Editing a nanobody against a bacterial plasmid stabilization protein

A phenylalanine lies on the first strand of this bacterial plasmid stabilization protein, with a lysine two positions before it and a proline just after. That strand and the nearby helices formed the site for a nanobody (VHH). All structures and binding effects described here were computed, and none was measured.

Target sequence: MYKVFPHKKAVKYYESLDDKTARRINKAIDAISRNPLEGLHIKRLRGTHGGKYRYAVGDLRIVYRVNSEEKTVLIEAIGPRGDIYK

Starting nanobody: QVQLVESGGGVVQAGGSLRLSCAASGSTFSINFMAWYRQAPGNVRRLVAAIIVSFRMINYEDSVRGRFTISRDNAENTVSLQMNSLKPEDTAIYYCNVRGEYDDYGNYDDSWGQGTQVTVSS

Computed backbone of the complex, before any changes:
Amino acid sequence: MYKVFPHKKAVKYYESLDDKTARRINKAIDAISRNPLEGLHIKRLRGTHGGKYRYAVGDLRIVYRVNSEEKTVLIEAIGPRGDIYK
Amino acid sequence: QVQLVESGGGVVQAGGSLRLSCAASGSTFSINFMAWYRQAPGNVRRLVAAIIVSFRMINYEDSVRGRFTISRDNAENTVSLQMNSLKPEDTAIYYCNVRGEYDDYGNYDDSWGQGTQVTVSS
């Protein structure tokens, strides 16, 4: 199991969510913590976001990095699909 | 620097209970992650239970789920691990860990305790 560690901006976005959406994000974070590198909702990002992953939750995305040596997931951002990569 | 002191370890018979405590002191950063790890002889240190404060999430390793409870004292500066229905395979050194939030450069603060031994006899 990976420890999950959020960036301040991911926390800020998370705090703006209603309870239903926050529970969906928490379920996604739990799934990421158990297997961050592969899964149906997971894609490895390319280009300027190389070395990062995203997890899809409906129209939202969780963008994160993985430190396999420390078994740490760094949550970089949470946000809408159209906005998160900017 | 945050300094962590674990207590509550010891020797207990299988089926017994122990409560570990971790007290934080010194200069503090804003703590967002609080965890217990354990290291059995000849093995790597592994995450047992964690609190992600800002997400209000608690995660448990599958082998301890339903037996162990991690909690944070509302007076803060203390995180605890209630360990029930202990098994010989729970024998390990238990370590407390806390981390702050990380910044745009990937820097973060963390602290580790010295470890406390838990031994479960059959």
């Amino acid at each position: 199991m990976y420890k999950v560690f959020p960036h301040k901006k991911a926390v800020k976005y998370y705090e703006s969510l209603d309870d239903k959406t926050a529970r969906r994000i928490n379920k996604a974070i739990d799934a990421i913590s158990r297997n961050p590198l592969e899964g149906l909702h997971i894609k490895r990002l390319r280009g300027t976001h190389g070395g990062k992953y995203r997890y899809a939750v409906g129209d939202l995305r969780i963008v994160y990095r993985v430190n396999s040596e420390e078994k740490t997931v760094l949550i970089e951002a949470i946000g809408p699909r159209g906005d998160i990569y900017k | 620097q945050v300094q962590l002191v674990e207590s509550g370890g010891g020797v207990v018979q299988a089926g017994g209970s122990l409560r570990l405590s971790c007290a934080a002191s010194g200069s503090t950063f804003s703590i967002n992650f609080m965890a217990w790890y354990r290291q059995a002889p000849g093995n790597v240190r592994r995450l047992v239970a964690a609190i992600i404060v800002s997400f209000r999430m608690i995660n448990y390793e599958d082998s301890v789920r339903g037996r162990f409870t991690i909690s944070r004292d509302n007076a803060e500066n203390t995180v605890s691990l209630q360990m029930n229905s202990l098994k010989p395979e729970d024998t390990a050194i238990y370590y407390c860990n806390v981390r702050g939030e990380y910044d745009d450069y990937g820097n973060y603060d963390d602290s580790w305790g010295q470890g406390t031994q838990v031994t479960v006899s059959s």

Residues are numbered sequentially along each chain, not by an antibody scheme. Every edit was made in the nanobody, and each variant was compared with the parent, the best design up to that point.

The first variant, F33W in CDR1, came out ahead in the prediction. Phenylalanine had rested against target K3 and F5, whereas tryptophan lay against K3 and V4. Binder N32 also reached target P6, and binder F55 reached target I78, so the benefit may have come from how the neighboring residues settled. This variant became the parent.

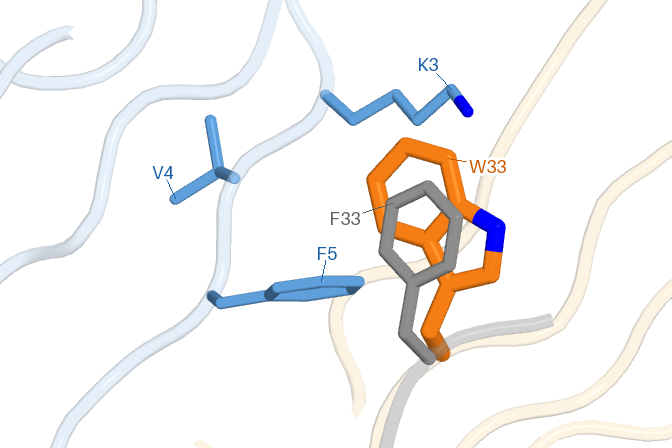
F33W near target K3, V4 and F5, with the old side chain gray, the new one orange and target residues blue. These views use one predicted model apiece and draw its polar contacts as dashes; a bond that most other predictions lack is treated as absent in the text.

W33V, at the same position, was predicted to boost binding greatly. Valine kept only the contact with target K3, but binder I52 gained target P6, and binder N59 and N97 formed hydrogen bonds to target D30 and K3, respectively. Since both a larger and a smaller residue had improved on phenylalanine, the fit of the surroundings probably mattered more than size alone. V33 was carried forward.

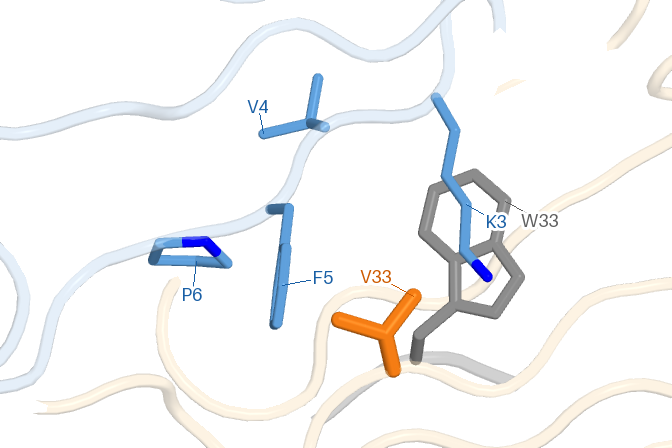
W33V beside target K3, V4, F5 and P6.

I52V/R56S, both in CDR2, fell far behind in the prediction. In the parent, I52 had covered target V4 and P6, and R56 had hydrogen-bonded to target Y14. The variant could not be placed reliably on the target, and either shortened side chain could have been responsible.

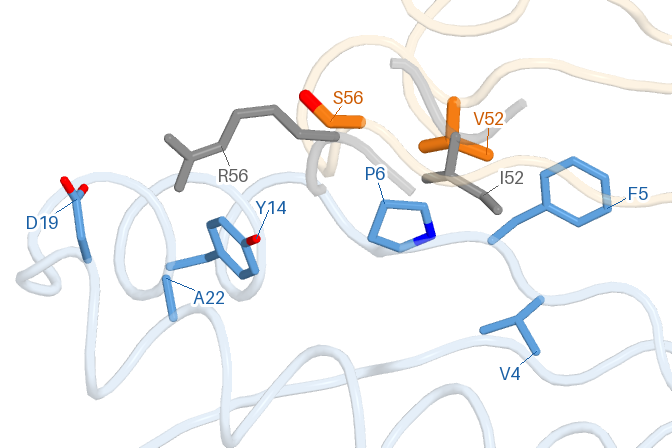
I52V/R56S with target V4, F5, P6, Y14, D19 and A22.

R99K in CDR3 was predicted to diminish binding. Arginine had touched target F5 and sat near the positive target K3 while forming a salt bridge with target E70. Lysine lost that bridge and lay against K3 as well as F5, plausibly leaving the repulsion with nothing to offset it.

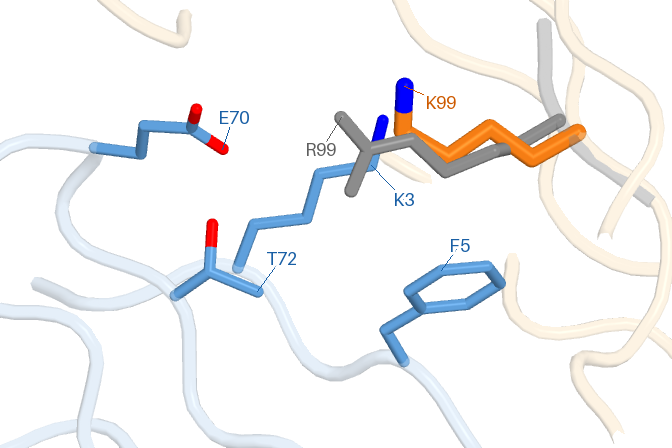
R99K among target K3, F5, E70 and T72.

With F55Q/R99H, predicted binding dropped sharply. Binder F55 had filled a hydrophobic patch including target P6, V11, Y14 and I29, and its backbone had hydrogen-bonded to target Y14 and N26. The polar glutamine made no lasting contact, while histidine kept only target F5. Vacating the patch was a likely cost, though the edits were not separated.

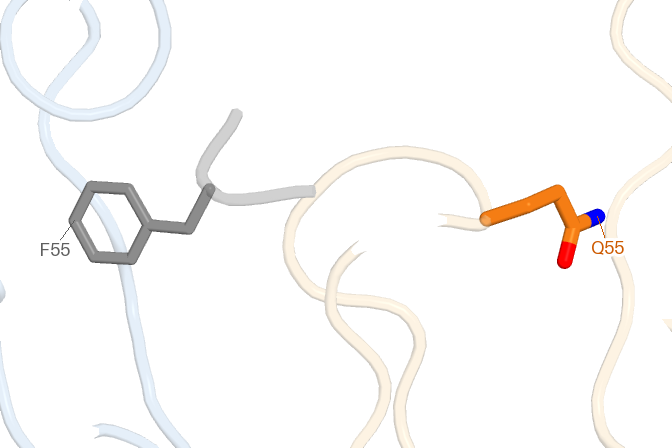
F55Q, with the old binder laid onto the new pose and no target residue near enough to draw.

F55L/M57A came out ahead in the prediction. Leucine covered less of the patch but kept target P6, V11 and Y14 and both backbone hydrogen bonds, suggesting that an aromatic ring was unnecessary. Alanine retained target N26 while giving up methionine's contacts with I29 and D30. Binder R65 and D110 gained salt bridges to target D30 and K3, respectively, although binder R99 lost its bridge to target E70. The pair entered the parent together, with neither edit's share known.

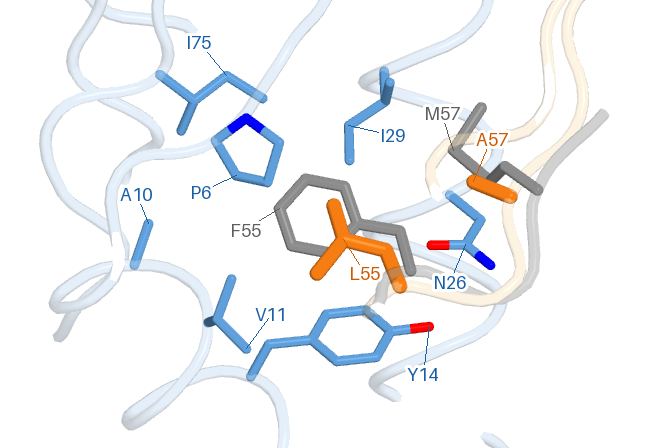
F55L/M57A against target P6, A10, V11, Y14, N26, I29 and I75.

R56S/Y108H was predicted to diminish binding severely, and no dependable pose emerged. Binder R56 had only grazed target N26, as binder Y108 had target E70, so the old contacts did not account for so large an effect.

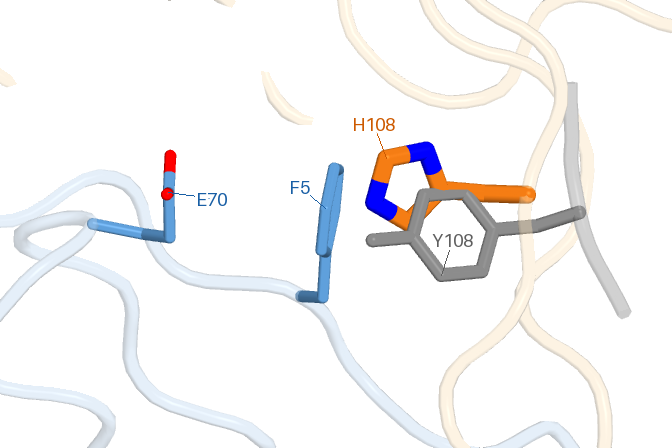
Y108H near target F5 and E70.

N32T/D110E came out behind in the prediction. Threonine lost the asparagine's hydrogen bond to the backbone of target P6, while glutamate preserved the salt bridge to target K3. The contacts pointed toward position 32 without isolating it.

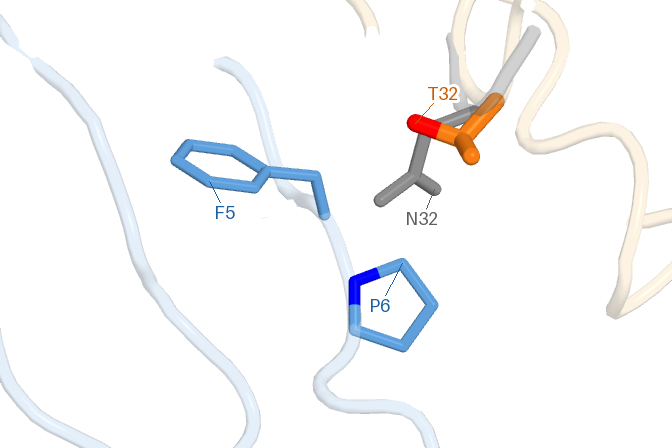
N32T beside target F5 and P6.

The prediction put M34S/R99W far behind the parent. Position 34 had no stable contact with the target before or after, but this methionine usually points into an antibody domain's core, where serine could leave a cavity. Tryptophan removed the positive charge and lay against target K3 and F5, yet binder N32 and A57 lost their contacts with target P6 and N26. Added bulk or a loosened core could each have contributed.

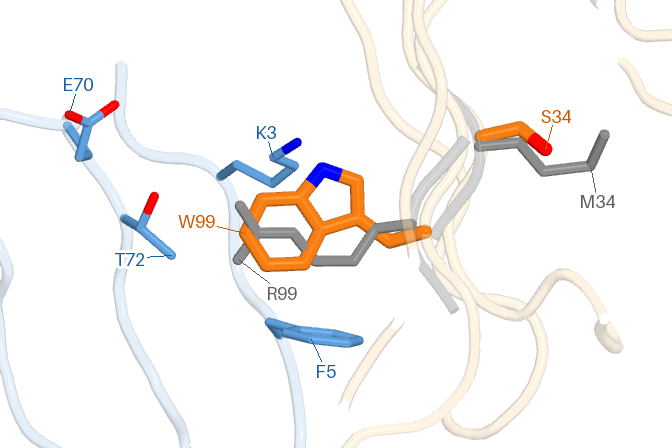
M34S/R99W with target K3, F5, E70 and T72.

S54V/R56G also brought a large predicted loss of binding. Valine touched target V11 as serine had, and glycine grazed target N26 as arginine had, but the bridge between binder D110 and target K3 disappeared. A branched side chain and a flexible glycine may have altered CDR2's preferred shape.

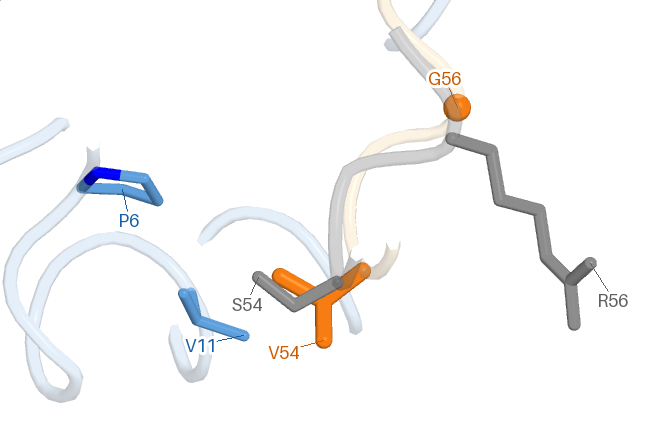
S54V/R56G near target P6 and V11.

F29S in CDR1 finished about level with the parent in the prediction. Neither side chain engaged the target consistently. At target K3, a hydrogen bond from binder Y37 appeared as the salt bridge from binder D110 vanished. The edit was not kept.

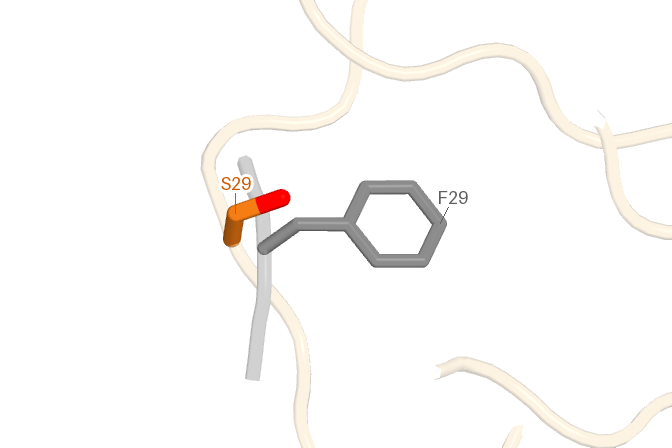
F29S, with no target residue close enough to draw.

A57S/N59I was predicted to diminish binding substantially. Serine added a hydrogen bond to target N26, and isoleucine touched target S33 as asparagine had. However, binder L55 lost its backbone hydrogen bond to N26, and binder N32 and D110 lost their bonds to target P6 and K3. The new bond apparently did not repay those losses.

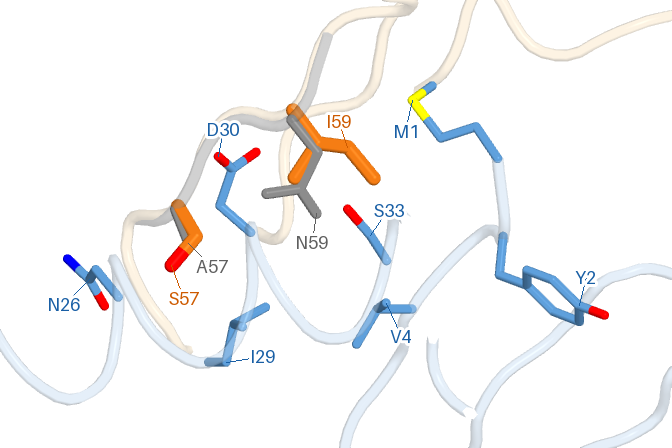
A57S/N59I with target M1, Y2, V4, N26, I29, D30 and S33.

N32R/S54D came out behind in the prediction. Arginine traded the hydrogen bond to the target P6 backbone for contact with target F5. Aspartate stayed against target V11, a nonpolar partner unable to compensate its charge. Either change could have carried the cost.

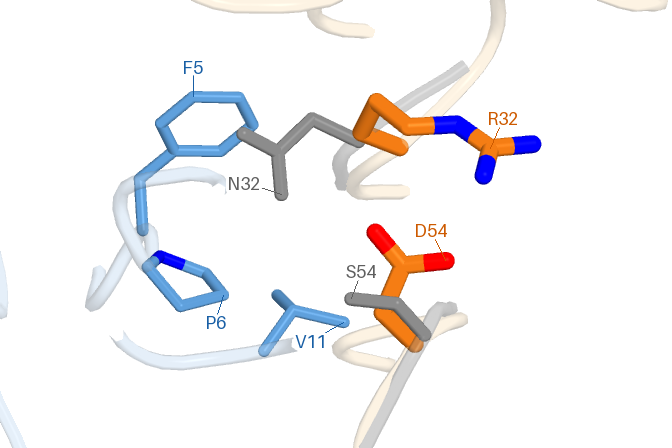
N32R/S54D near target F5, P6 and V11.

For L55R/D104Y, the predicted loss was large and the pose uncertain. Leucine had nestled against target P6, V11 and Y14, while binder D104 had only brushed target K8. A charged arginine would be expected to suit that hydrophobic patch poorly, although the tyrosine may have contributed.

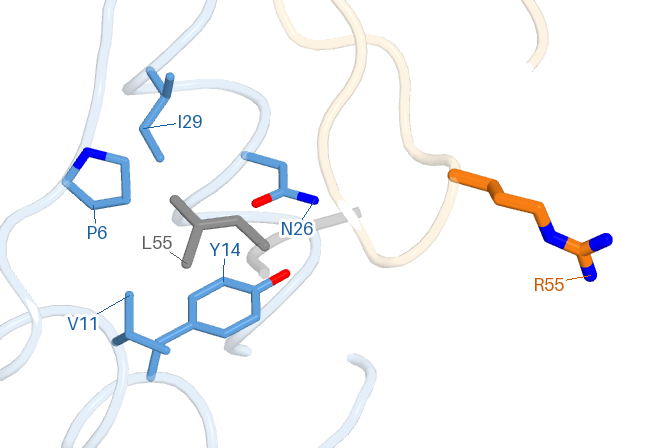
L55R laid onto the parent's pose, with target P6, V11, Y14, N26 and I29.

I52F/Y108F ended far behind in the prediction, with no trustworthy placement on the target. Isoleucine had fitted against target V4 and P6, where a rigid ring might not have had room. The second edit removed only a hydroxyl from a residue that skimmed target E70, but it was not tested alone.

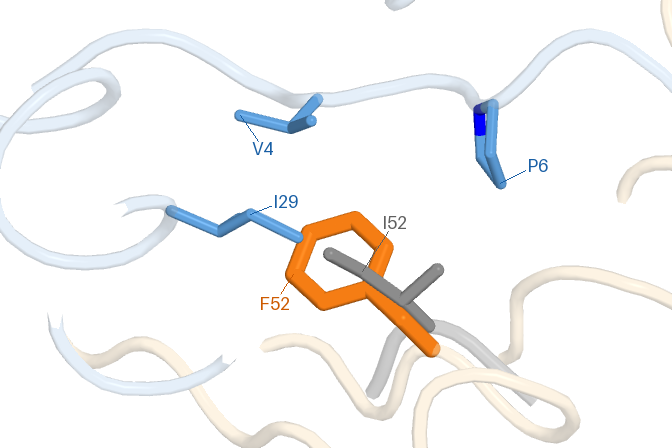
I52F beside target V4, P6 and I29.

L55I/N59Y was predicted to diminish binding greatly and likewise gave no reliable pose. Isoleucine branches closer to the backbone than leucine, which could have disturbed the fit against target P6, V11 and Y14 or the backbone hydrogen bonds. Tyrosine also added considerable bulk where asparagine had met target S33.

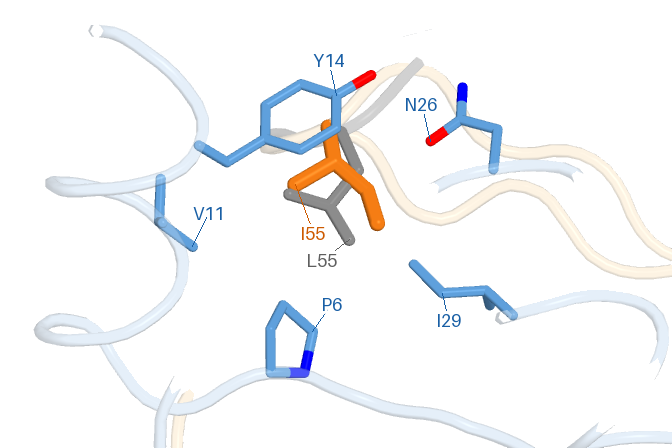
L55I laid onto the parent's pose, with target P6, V11, Y14, N26 and I29.

R56W on its own came out far behind in the prediction, leaving the pose unresolved. Arginine's faint contact with target N26 did not explain this. Since the variants with serine or glycine here had also fared badly, arginine may have supported the loop's shape or contributed through its charge.

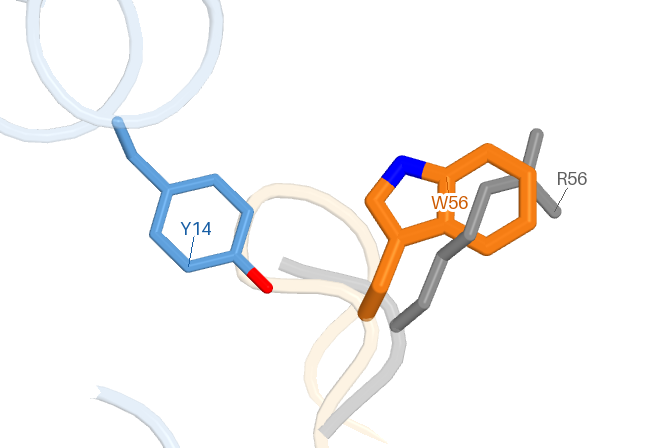
R56W laid onto the parent's pose, near target Y14.

R99S/Y102T was predicted to boost binding. Serine kept the contact with target F5 and replaced the like-charge encounter with target K3 with a hydrogen bond. Threonine gave up tyrosine's contacts with target F5 and L74, but binder Y108 now met F5, E101 met target K8, and the D104 backbone hydrogen-bonded to target H7. Binder N32 lost its bond to target P6. Relieved repulsion and a resettled CDR3 were both plausible causes, and the two edits joined the parent together.

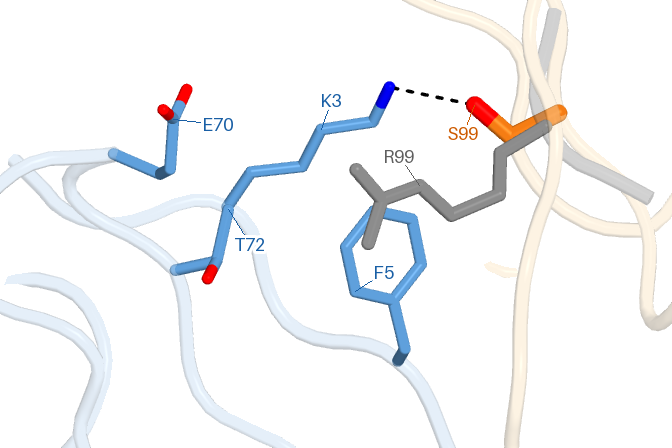
R99S among target K3, F5, E70 and T72.

N32D came out behind in the prediction. Aspartate, like asparagine, only brushed target P6, but binder Y108 lost its contact with that proline. An unpaired charge may have unsettled the neighboring loops, though the contacts offered little explanation.

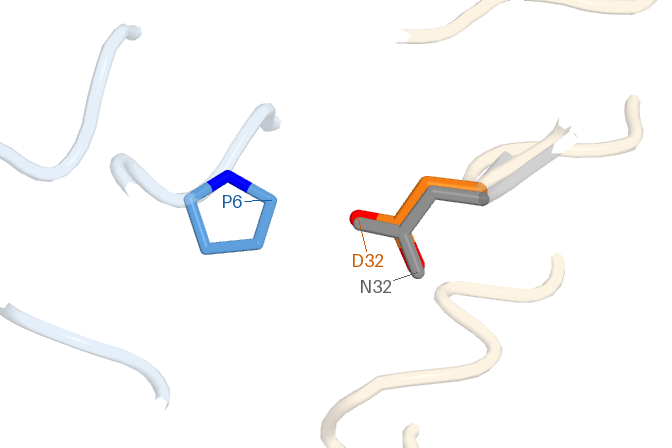
N32D beside target P6.

The best design overall was therefore the parent carrying F33V/F55L/M57A/R99S/Y102T. It came out far ahead of the starting nanobody in the prediction, with a confidently modelled interface.

Final nanobody: QVQLVESGGGVVQAGGSLRLSCAASGSTFSINVMAWYRQAPGNVRRLVAAIIVSLRAINYEDSVRGRFTISRDNAENTVSLQMNSLKPEDTAIYYCNVSGETDDYGNYDDSWGQGTQVTVSS

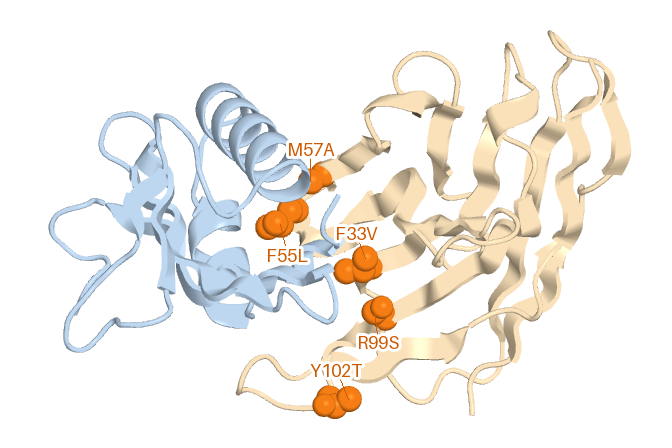
The final complex, with the target pale blue, the binder pale orange and side chains that differ from the start as orange spheres.

Against this target, the predictions favored a hydrophobic center of modest-sized side chains: binder V33 against target K3 and F5, I52 against target V4 and P6, and L55 against target P6, V11 and Y14. The CDR2 backbone supplied hydrogen bonds to target Y14 and N26. Target K3 was best served by neutral polar partners, binder N97 and S99, while binder Y108 covered target F5 and P6. At the edges, binder R65 paired with target D30, and binder E101 and D104 engaged target K8.

The predictions favored keeping binder N32 and R56 despite their sparse contacts, and they disfavored lysine at position 99. From paired edits, and so less certainly, they also argued against polar or charged residues at 55, resizing I52, and changing the small S54 or the polar N59.